# Shaping a helical minibinder against an MpsC domain protein

The target was a Na+-translocating membrane potential-generating system MpsC domain-containing protein from the Patescibacteria group, possibly a single domain of it. Its binding site was mostly helical, with leucines and isoleucines lying among polar and charged side chains.

Target sequence: MKFKLDRIRTKGQVEDLIAKEVTKFYLKTLGVGPRESQVYILEDMVVVRLKGQLLPIERNLLALSNKKGIELVKNIRQALHEITTKKLSTLMKKISGHAVISSHSDISTKTGERVEIFVLDTDYEKELKLKFSDSQP

The starting minibinder, 87 residues in three helices: HLSRAEREFQRREHALLRKTLAQLGRFVYNLIRRDPEAGEIFLRHTARAIQDNLDIVAGDDQGDLSAEERRDMRFLLRVVREELARQ

Modelled complex:
């Protein structure tokens, strides 16, 4: 997979690219993509907010109110985390050019919103601002 | 002693659990076809989760599975383990 990042890009353009590629990843791998993706590059972090229904099983598990579904919910979240961590980290490296040194994820039991945070090995926000400034005469 | 409202709530929760187990089976089937590596990871977690649910003992568990629910879970566990062996 090739990305068009050999040109100078604003932080916002990179955030939009990441949001599109993350949506494609979820659709290709899980068969369901989020209804909305928001990406923020903040210092050395890439924060990804995914909104909407990702999986019908997740919706049904969130509706269970007692112990019968507890281990199934735990299984789904652990499995999704394991499936996505390496592949999305690889995607972040391909887009940013920087290694992911840690990642964190969670899902809101109230809203179903998923948040993923990828910590890079450099201050990517500063890098993008400097590259853009250097491209201005 | 369960009230009428409590019995109806338990029936709804049981029906949702059964629906979720069926959806889990269909999800795993489709995932394996799209991404066999992801499918294998999901199967491993599913087998562990089902086994953990079956291991919950009555003394510590106020949401004991019915005999039919346990049978459904054991059947799904057998299917998941057979698929893992094929991977």

Each design added mutations to the best sequence so far, called the template. All structures and binding effects were computed, and none was tested experimentally.

## Helices 1 and 2 and their flanks

The first design put lysine in place of both Leu16 and His45, for a large predicted loss. On binder helix 1, Leu16 had rested against the target's Asn60, Ala63 and Leu64. On helix 2, His45 had met target Gln78 and Ala79 and hydrogen-bonded to Glu82. The variant could not be placed reliably, leaving each lysine's role unclear.

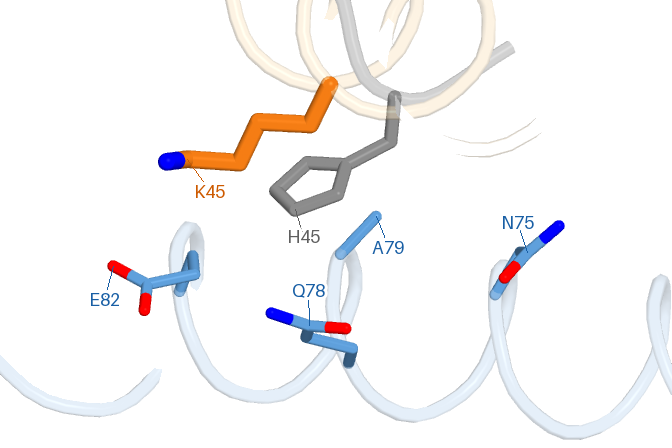
Lysine (orange) in place of binder His45 (gray), with target Asn75, Gln78, Ala79 and Glu82 in blue. Only one of the repeated predictions is pictured each time, with dashes for its possible hydrogen bonds; the text follows the consensus of the predictions, so the two can differ.

With histidine in place of Phe9 and serine in place of His45, predicted affinity fell. Phe9, on helix 1, had no consistent target partner. Serine may have been too short to reach target Glu82, though no dependable model of the complex emerged to check this.

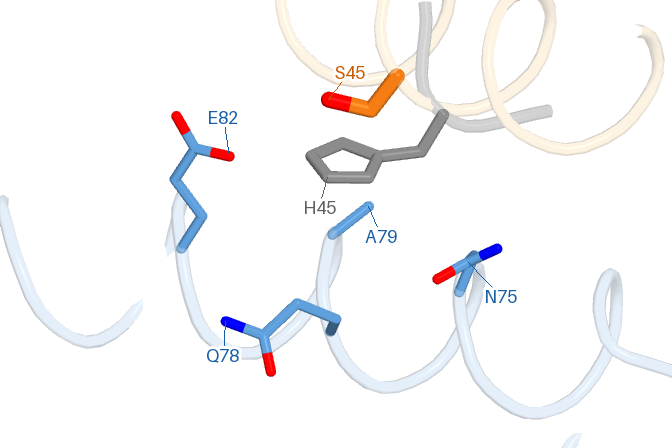
Serine in place of His45, near target Asn75, Gln78, Ala79 and Glu82.

Methionine in place of Leu16, glutamate in place of Leu17 and arginine in place of Asp52 were expected to reduce affinity sharply. Arginine removed a like-charge pairing with target Glu71, but glutamate put a charge where Leu17 had grazed target Leu64 and Leu72, which may have been costly. The binding geometry was uncertain.

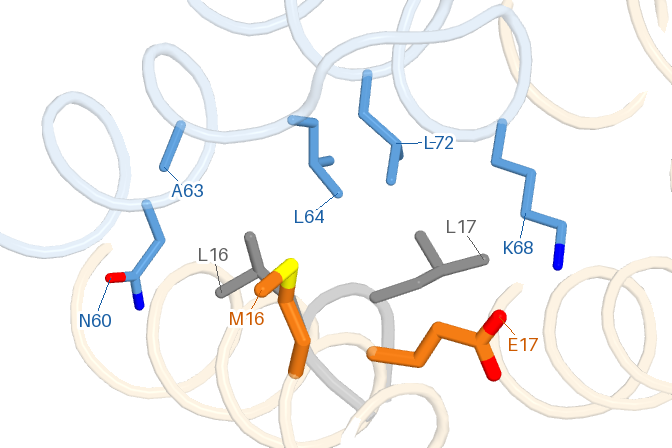
Methionine and glutamate in place of Leu16 and Leu17, overlaid on the earlier pose beside target Asn60, Leu64 and Leu72.

A design with lysine in place of Ala49 and serine in place of Gly63 was far inferior by the score. Ala49 had sat against target Asn75, while Gly63, in a loop, only brushed target Lys67. A long lysine might have crowded helix 2's contact face, but there was no trustworthy pose to confirm it.

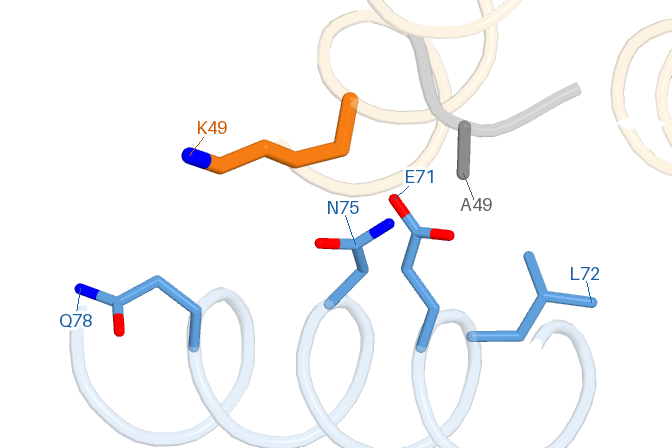
Lysine in place of Ala49, among target Glu71, Leu72, Asn75 and Gln78.

Glycine in place of Phe27 and glutamate in place of Asp35 brought another large predicted loss. Phe27 had covered target Leu55 and Ile57, and the loop residue Asp35 had formed a salt bridge with target Lys87. The new contacts were unresolved. Glutamate keeps the charge, whereas glycine removes the ring and tends to destabilize helices, making it the likelier cause.

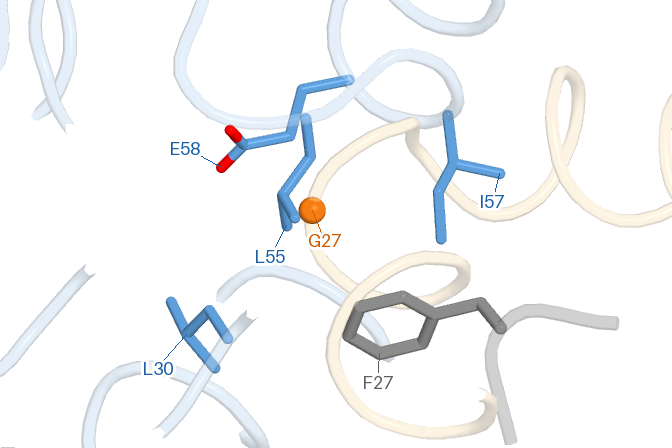
Glycine in place of Phe27, overlaid on the earlier pose with target Leu30, Leu55, Ile57 and Glu58.

## The middle of helix 1, and helix 3

With histidine in place of Gln23 and tryptophan in place of Glu69, predicted affinity fell steeply. Gln23 had hydrogen-bonded to target Asn60, and Glu69, on helix 3, had paired with target Lys68. Tryptophan cannot make that salt bridge, but without a reliable complex neither mutation could be singled out.

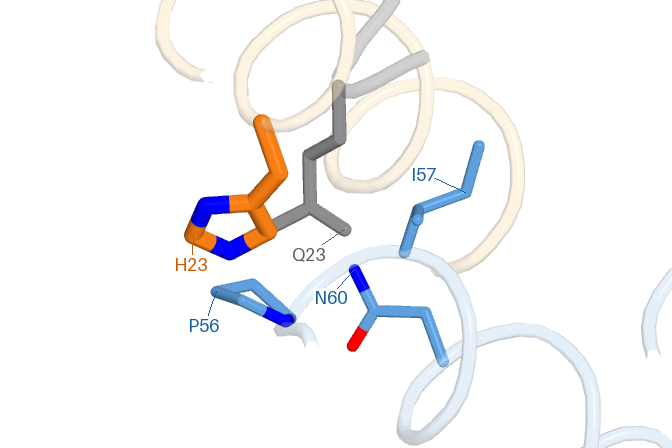
Histidine in place of Gln23, beside target Pro56, Ile57 and Asn60.

Lysine in place of Ala15, methionine in place of Gln23 and aspartate in place of Asn30 gave a large predicted gain, and this design became the template. Met23 traded the hydrogen bond to target Asn60 for contact with Pro56 and Ile57, a nonpolar patch suited to its flexible, oily side chain. Binder Thr20 also reached Ile57. Positions 15 and 30 had no lasting target contacts before or after, so methionine offered the most visible explanation, though it was never tested alone.

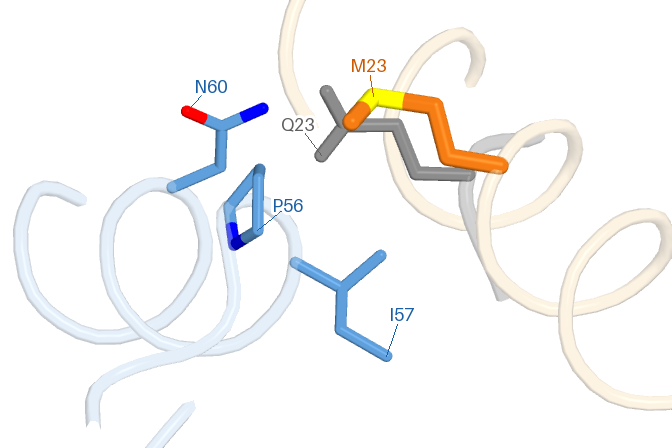
Methionine in place of Gln23, beside target Pro56, Ile57 and Asn60.

Histidine in place of Phe75 and arginine in place of Leu77 were expected to enhance affinity, and both were carried forward. Neither helix 3 position engaged the target in either version, so direct contacts did not explain the gain. Helix 2 may have settled differently: its Thr46 now met target Asn75 and Ile76, and its Ile50 met target Leu72, while its Ala49 left Asn75.

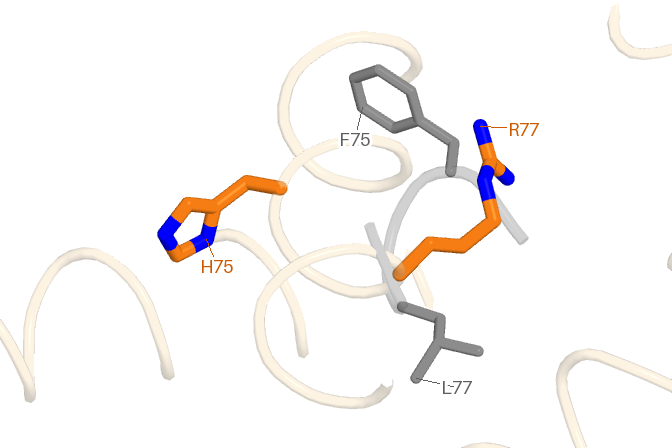
Histidine and arginine in place of Phe75 and Leu77, with the old binder overlaid on the new pose and no target residue close enough to draw.

## Around the target's Ile57, Lys68 and Ile83

The design with valine in place of Phe27 and alanine in place of Asp52 was expected to be a weaker binder. Valine scarcely reached target Ile57, where the ring had rested. Alanine still touched target Lys68 but gave up the salt bridge that Asp52 made in this template. Either loss could have mattered.

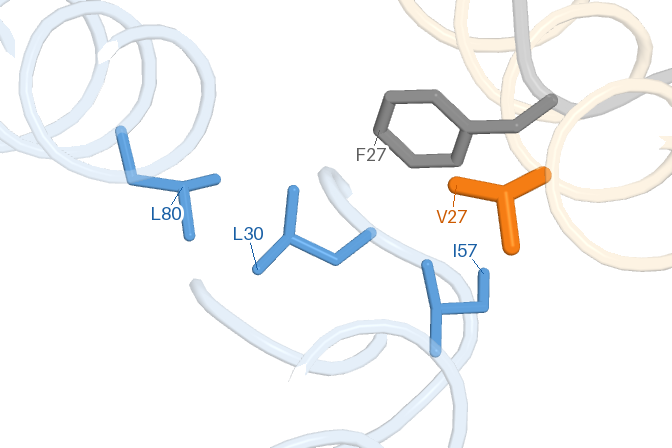
Valine in place of Phe27, with target Leu30, Ile57 and Leu80.

Phenylalanine in place of Asn53 and threonine in place of Ser66 left predicted affinity about level, and the template stayed. Asn53, on helix 2, had hydrogen-bonded to the backbone of target Lys68. The ring instead spread across target Leu64, Asn66, Lys68, Gly69 and Leu72, while binder loop position 66 remained unengaged. The lost bond, along with contacts lost elsewhere to target Lys68 and Ile83, may have offset the broader packing.

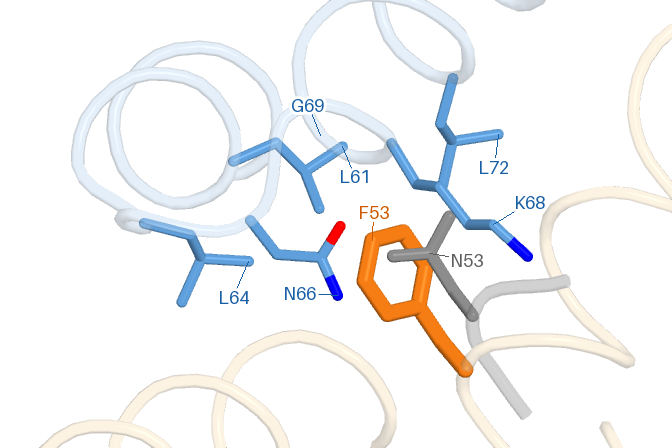
Phenylalanine in place of Asn53, among target Leu64, Asn66, Lys68, Gly69 and Leu72.

Histidine in place of Phe27 and tryptophan in place of Phe42 produced a predicted loss. His27 still met target Ile57, though with a more polar ring. On helix 2, Phe42 had nestled among target Ile76, Ala79, Leu80 and Ile83. Tryptophan lost Leu80, suggesting that a larger ring fitted this hydrophobic patch less well.

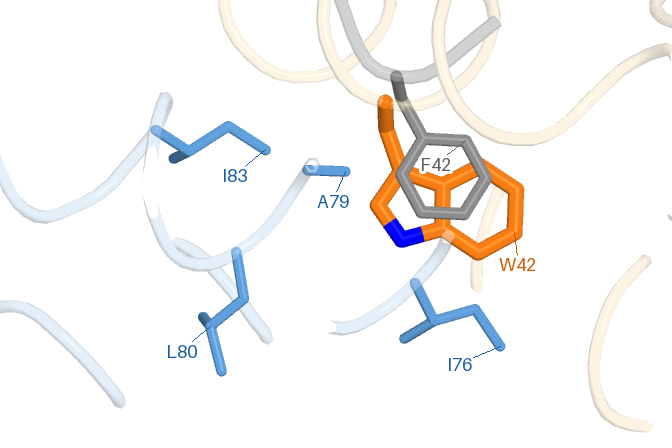
Tryptophan in place of Phe42, against target Ile76, Ala79, Leu80 and Ile83.

Pairing valine in place of Phe27 with leucine in place of Ala38 was inferior by the score. Valine kept contact with target Ile57, and Leu38 reached target Lys87 as well as Ile83. Binder Glu37 even gained a salt bridge to target Lys86. However, binder Phe42 again lost target Leu80, and the additions at the edge may not have made up for poorer aromatic packing.

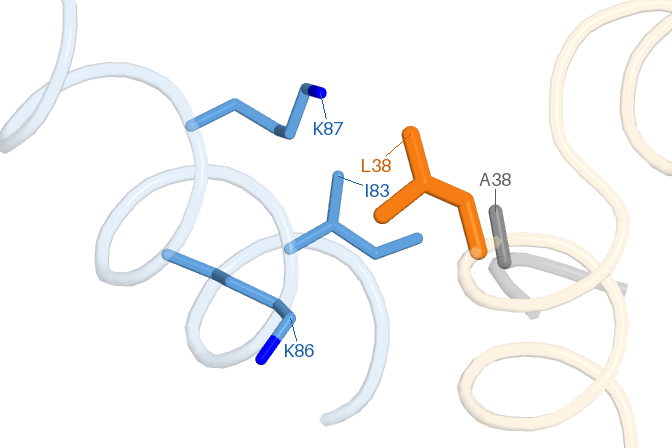
Leucine in place of Ala38, near target Ile83, Lys86 and Lys87.

With leucine in place of Thr20, tyrosine in place of Ile41 and histidine in place of Asn53, predicted affinity fell. Leu20 retained target Ile57 and Leu61 but lost threonine's hydrogen bond to Asn60, and binder Glu13 lost its bonds to target Ser65. Tyr41 added a hydrogen bond to target Glu82, and His53 preserved the one to target Lys68, so the cost plausibly arose along helix 1.

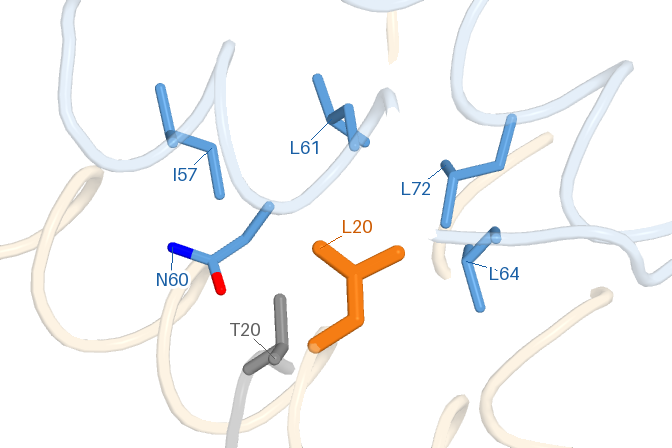
Leucine in place of Thr20, with target Ile57, Asn60, Leu61 and Leu64.

## Along helix 2 and across to helix 1

Lysine in place of His45 and leucine in place of Asn53 made little predicted difference and were not adopted. Lys45 kept target Ala79 and formed a salt bridge with Glu82, but lost Gln78 and a backbone hydrogen bond to Asn75. Leu53 exchanged its predecessor's hydrogen bond for contact with target Leu72. Lysine was thus tolerable at 45 here, hinting that the first design had suffered more from losing Leu16.

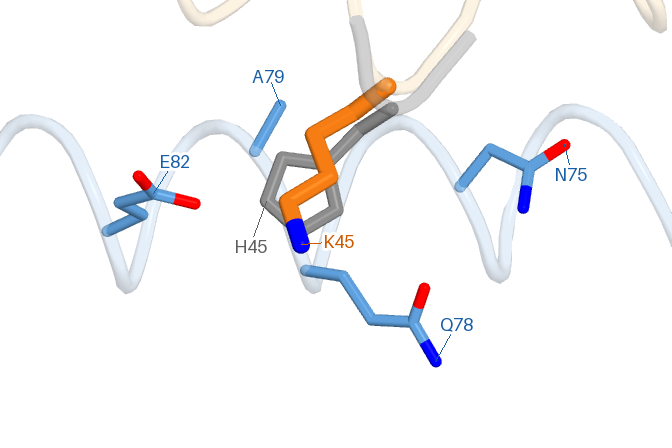
Lysine in place of His45, facing target Asn75, Gln78, Ala79 and Glu82.

Threonine in place of Phe27 and valine in place of His45 were expected to reduce affinity. Threonine only skimmed target Ile57. Valine lay against target Asn75, Gln78 and Ala79 but could not hydrogen-bond to Glu82, which also lost its salt bridge with binder Arg44. Both helices may therefore have lost some grip.

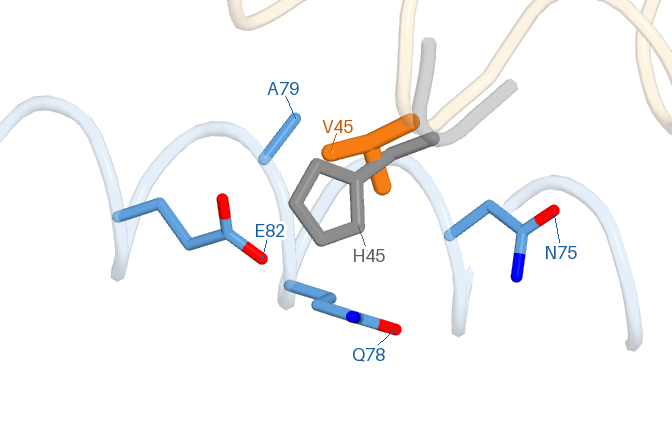
Valine in place of His45, facing target Asn75, Gln78, Ala79 and Glu82.

With tryptophan in place of Glu13 and leucine in place of Asn53, predicted affinity rose, and both entered the template. Glu13, on helix 1, had hydrogen-bonded to target Ser65. Tryptophan bonded to the backbone of target Leu64 and lay against Leu64 and Asn66, combining a polar link with a broad ring. Leu53 again met target Lys68 and Leu72. Its earlier appearance in a neutral design pointed toward tryptophan as the source of the gain, without isolating it.

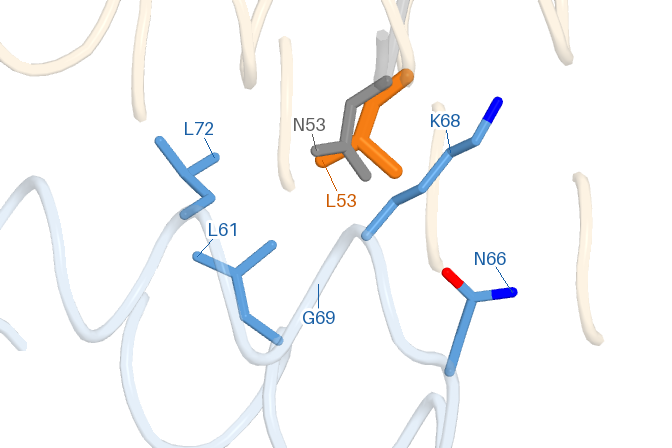
Leucine in place of Asn53, among target Leu61, Asn66, Lys68, Gly69 and Leu72.

Isoleucine in place of Phe27 and asparagine in place of Thr46 led to a large predicted loss. In the template, Phe27 touched target Leu55, and Thr46 sat against target Leu72, Asn75 and Ile76. No convincing bound arrangement emerged. Losing the ring could have hurt, as could placing a more polar amide against that largely hydrophobic surface.

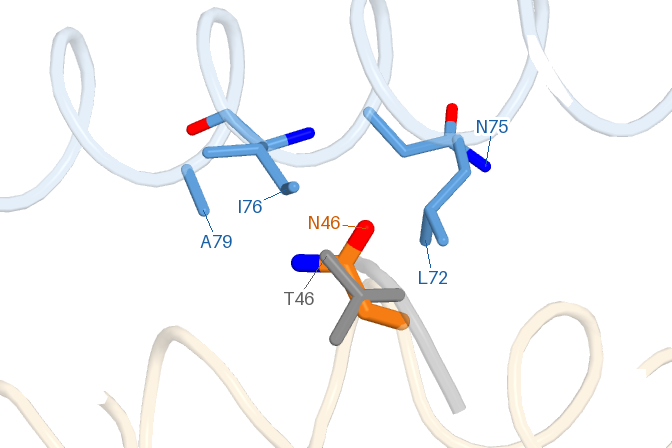
Asparagine in place of Thr46, near target Leu72, Asn75, Ile76 and Ala79.

## The whole interface

The best design carried Trp13, Lys15, Met23, Asp30, Leu53, His75 and Arg77. Its interface was modeled with confidence, and it was expected to be a far stronger binder than the starting design.

Final sequence: HLSRAEREFQRRWHKLLRKTLAMLGRFVYDLIRRDPEAGEIFLRHTARAIQDLLDIVAGDDQGDLSAEERRDMRHLRRVVREELARQ

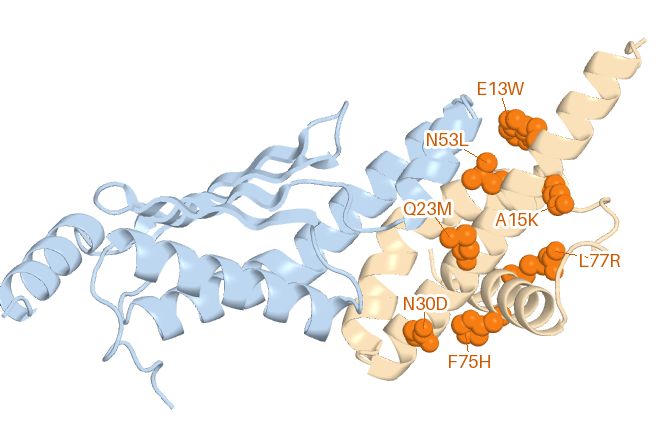
The final complex, with the target pale blue, the binder pale orange and side chains that differ from the start as orange spheres.

The predictions favored a mostly hydrophobic face built from two helices. On binder helix 1, that meant tryptophan at 13 and leucines at 16 and 17 around target Leu64, with methionine at 23 and leucine at 24 against target Ile57. Phenylalanine was preferred at 27: every design replacing it fared worse, although each carried another mutation. On helix 2, the favored set was Phe42 against target Ile76, Leu80 and Ile83, with compact Thr46 and Ala49 and aliphatic Ile50 and Leu53 around target Leu72.

The favored polar partners were threonine at 20 for target Asn60, aspartate at 35 for target Lys87, and a hydrogen-bond donor or positive charge at 45 for target Glu82. With the caveat that mutations came in groups, the predictions argued against charges at binder positions 16, 17 and 49, a bulkier ring at 42, short side chains at 45 and asparagine at 46. They also cautioned against adding contacts at the expense of existing ones.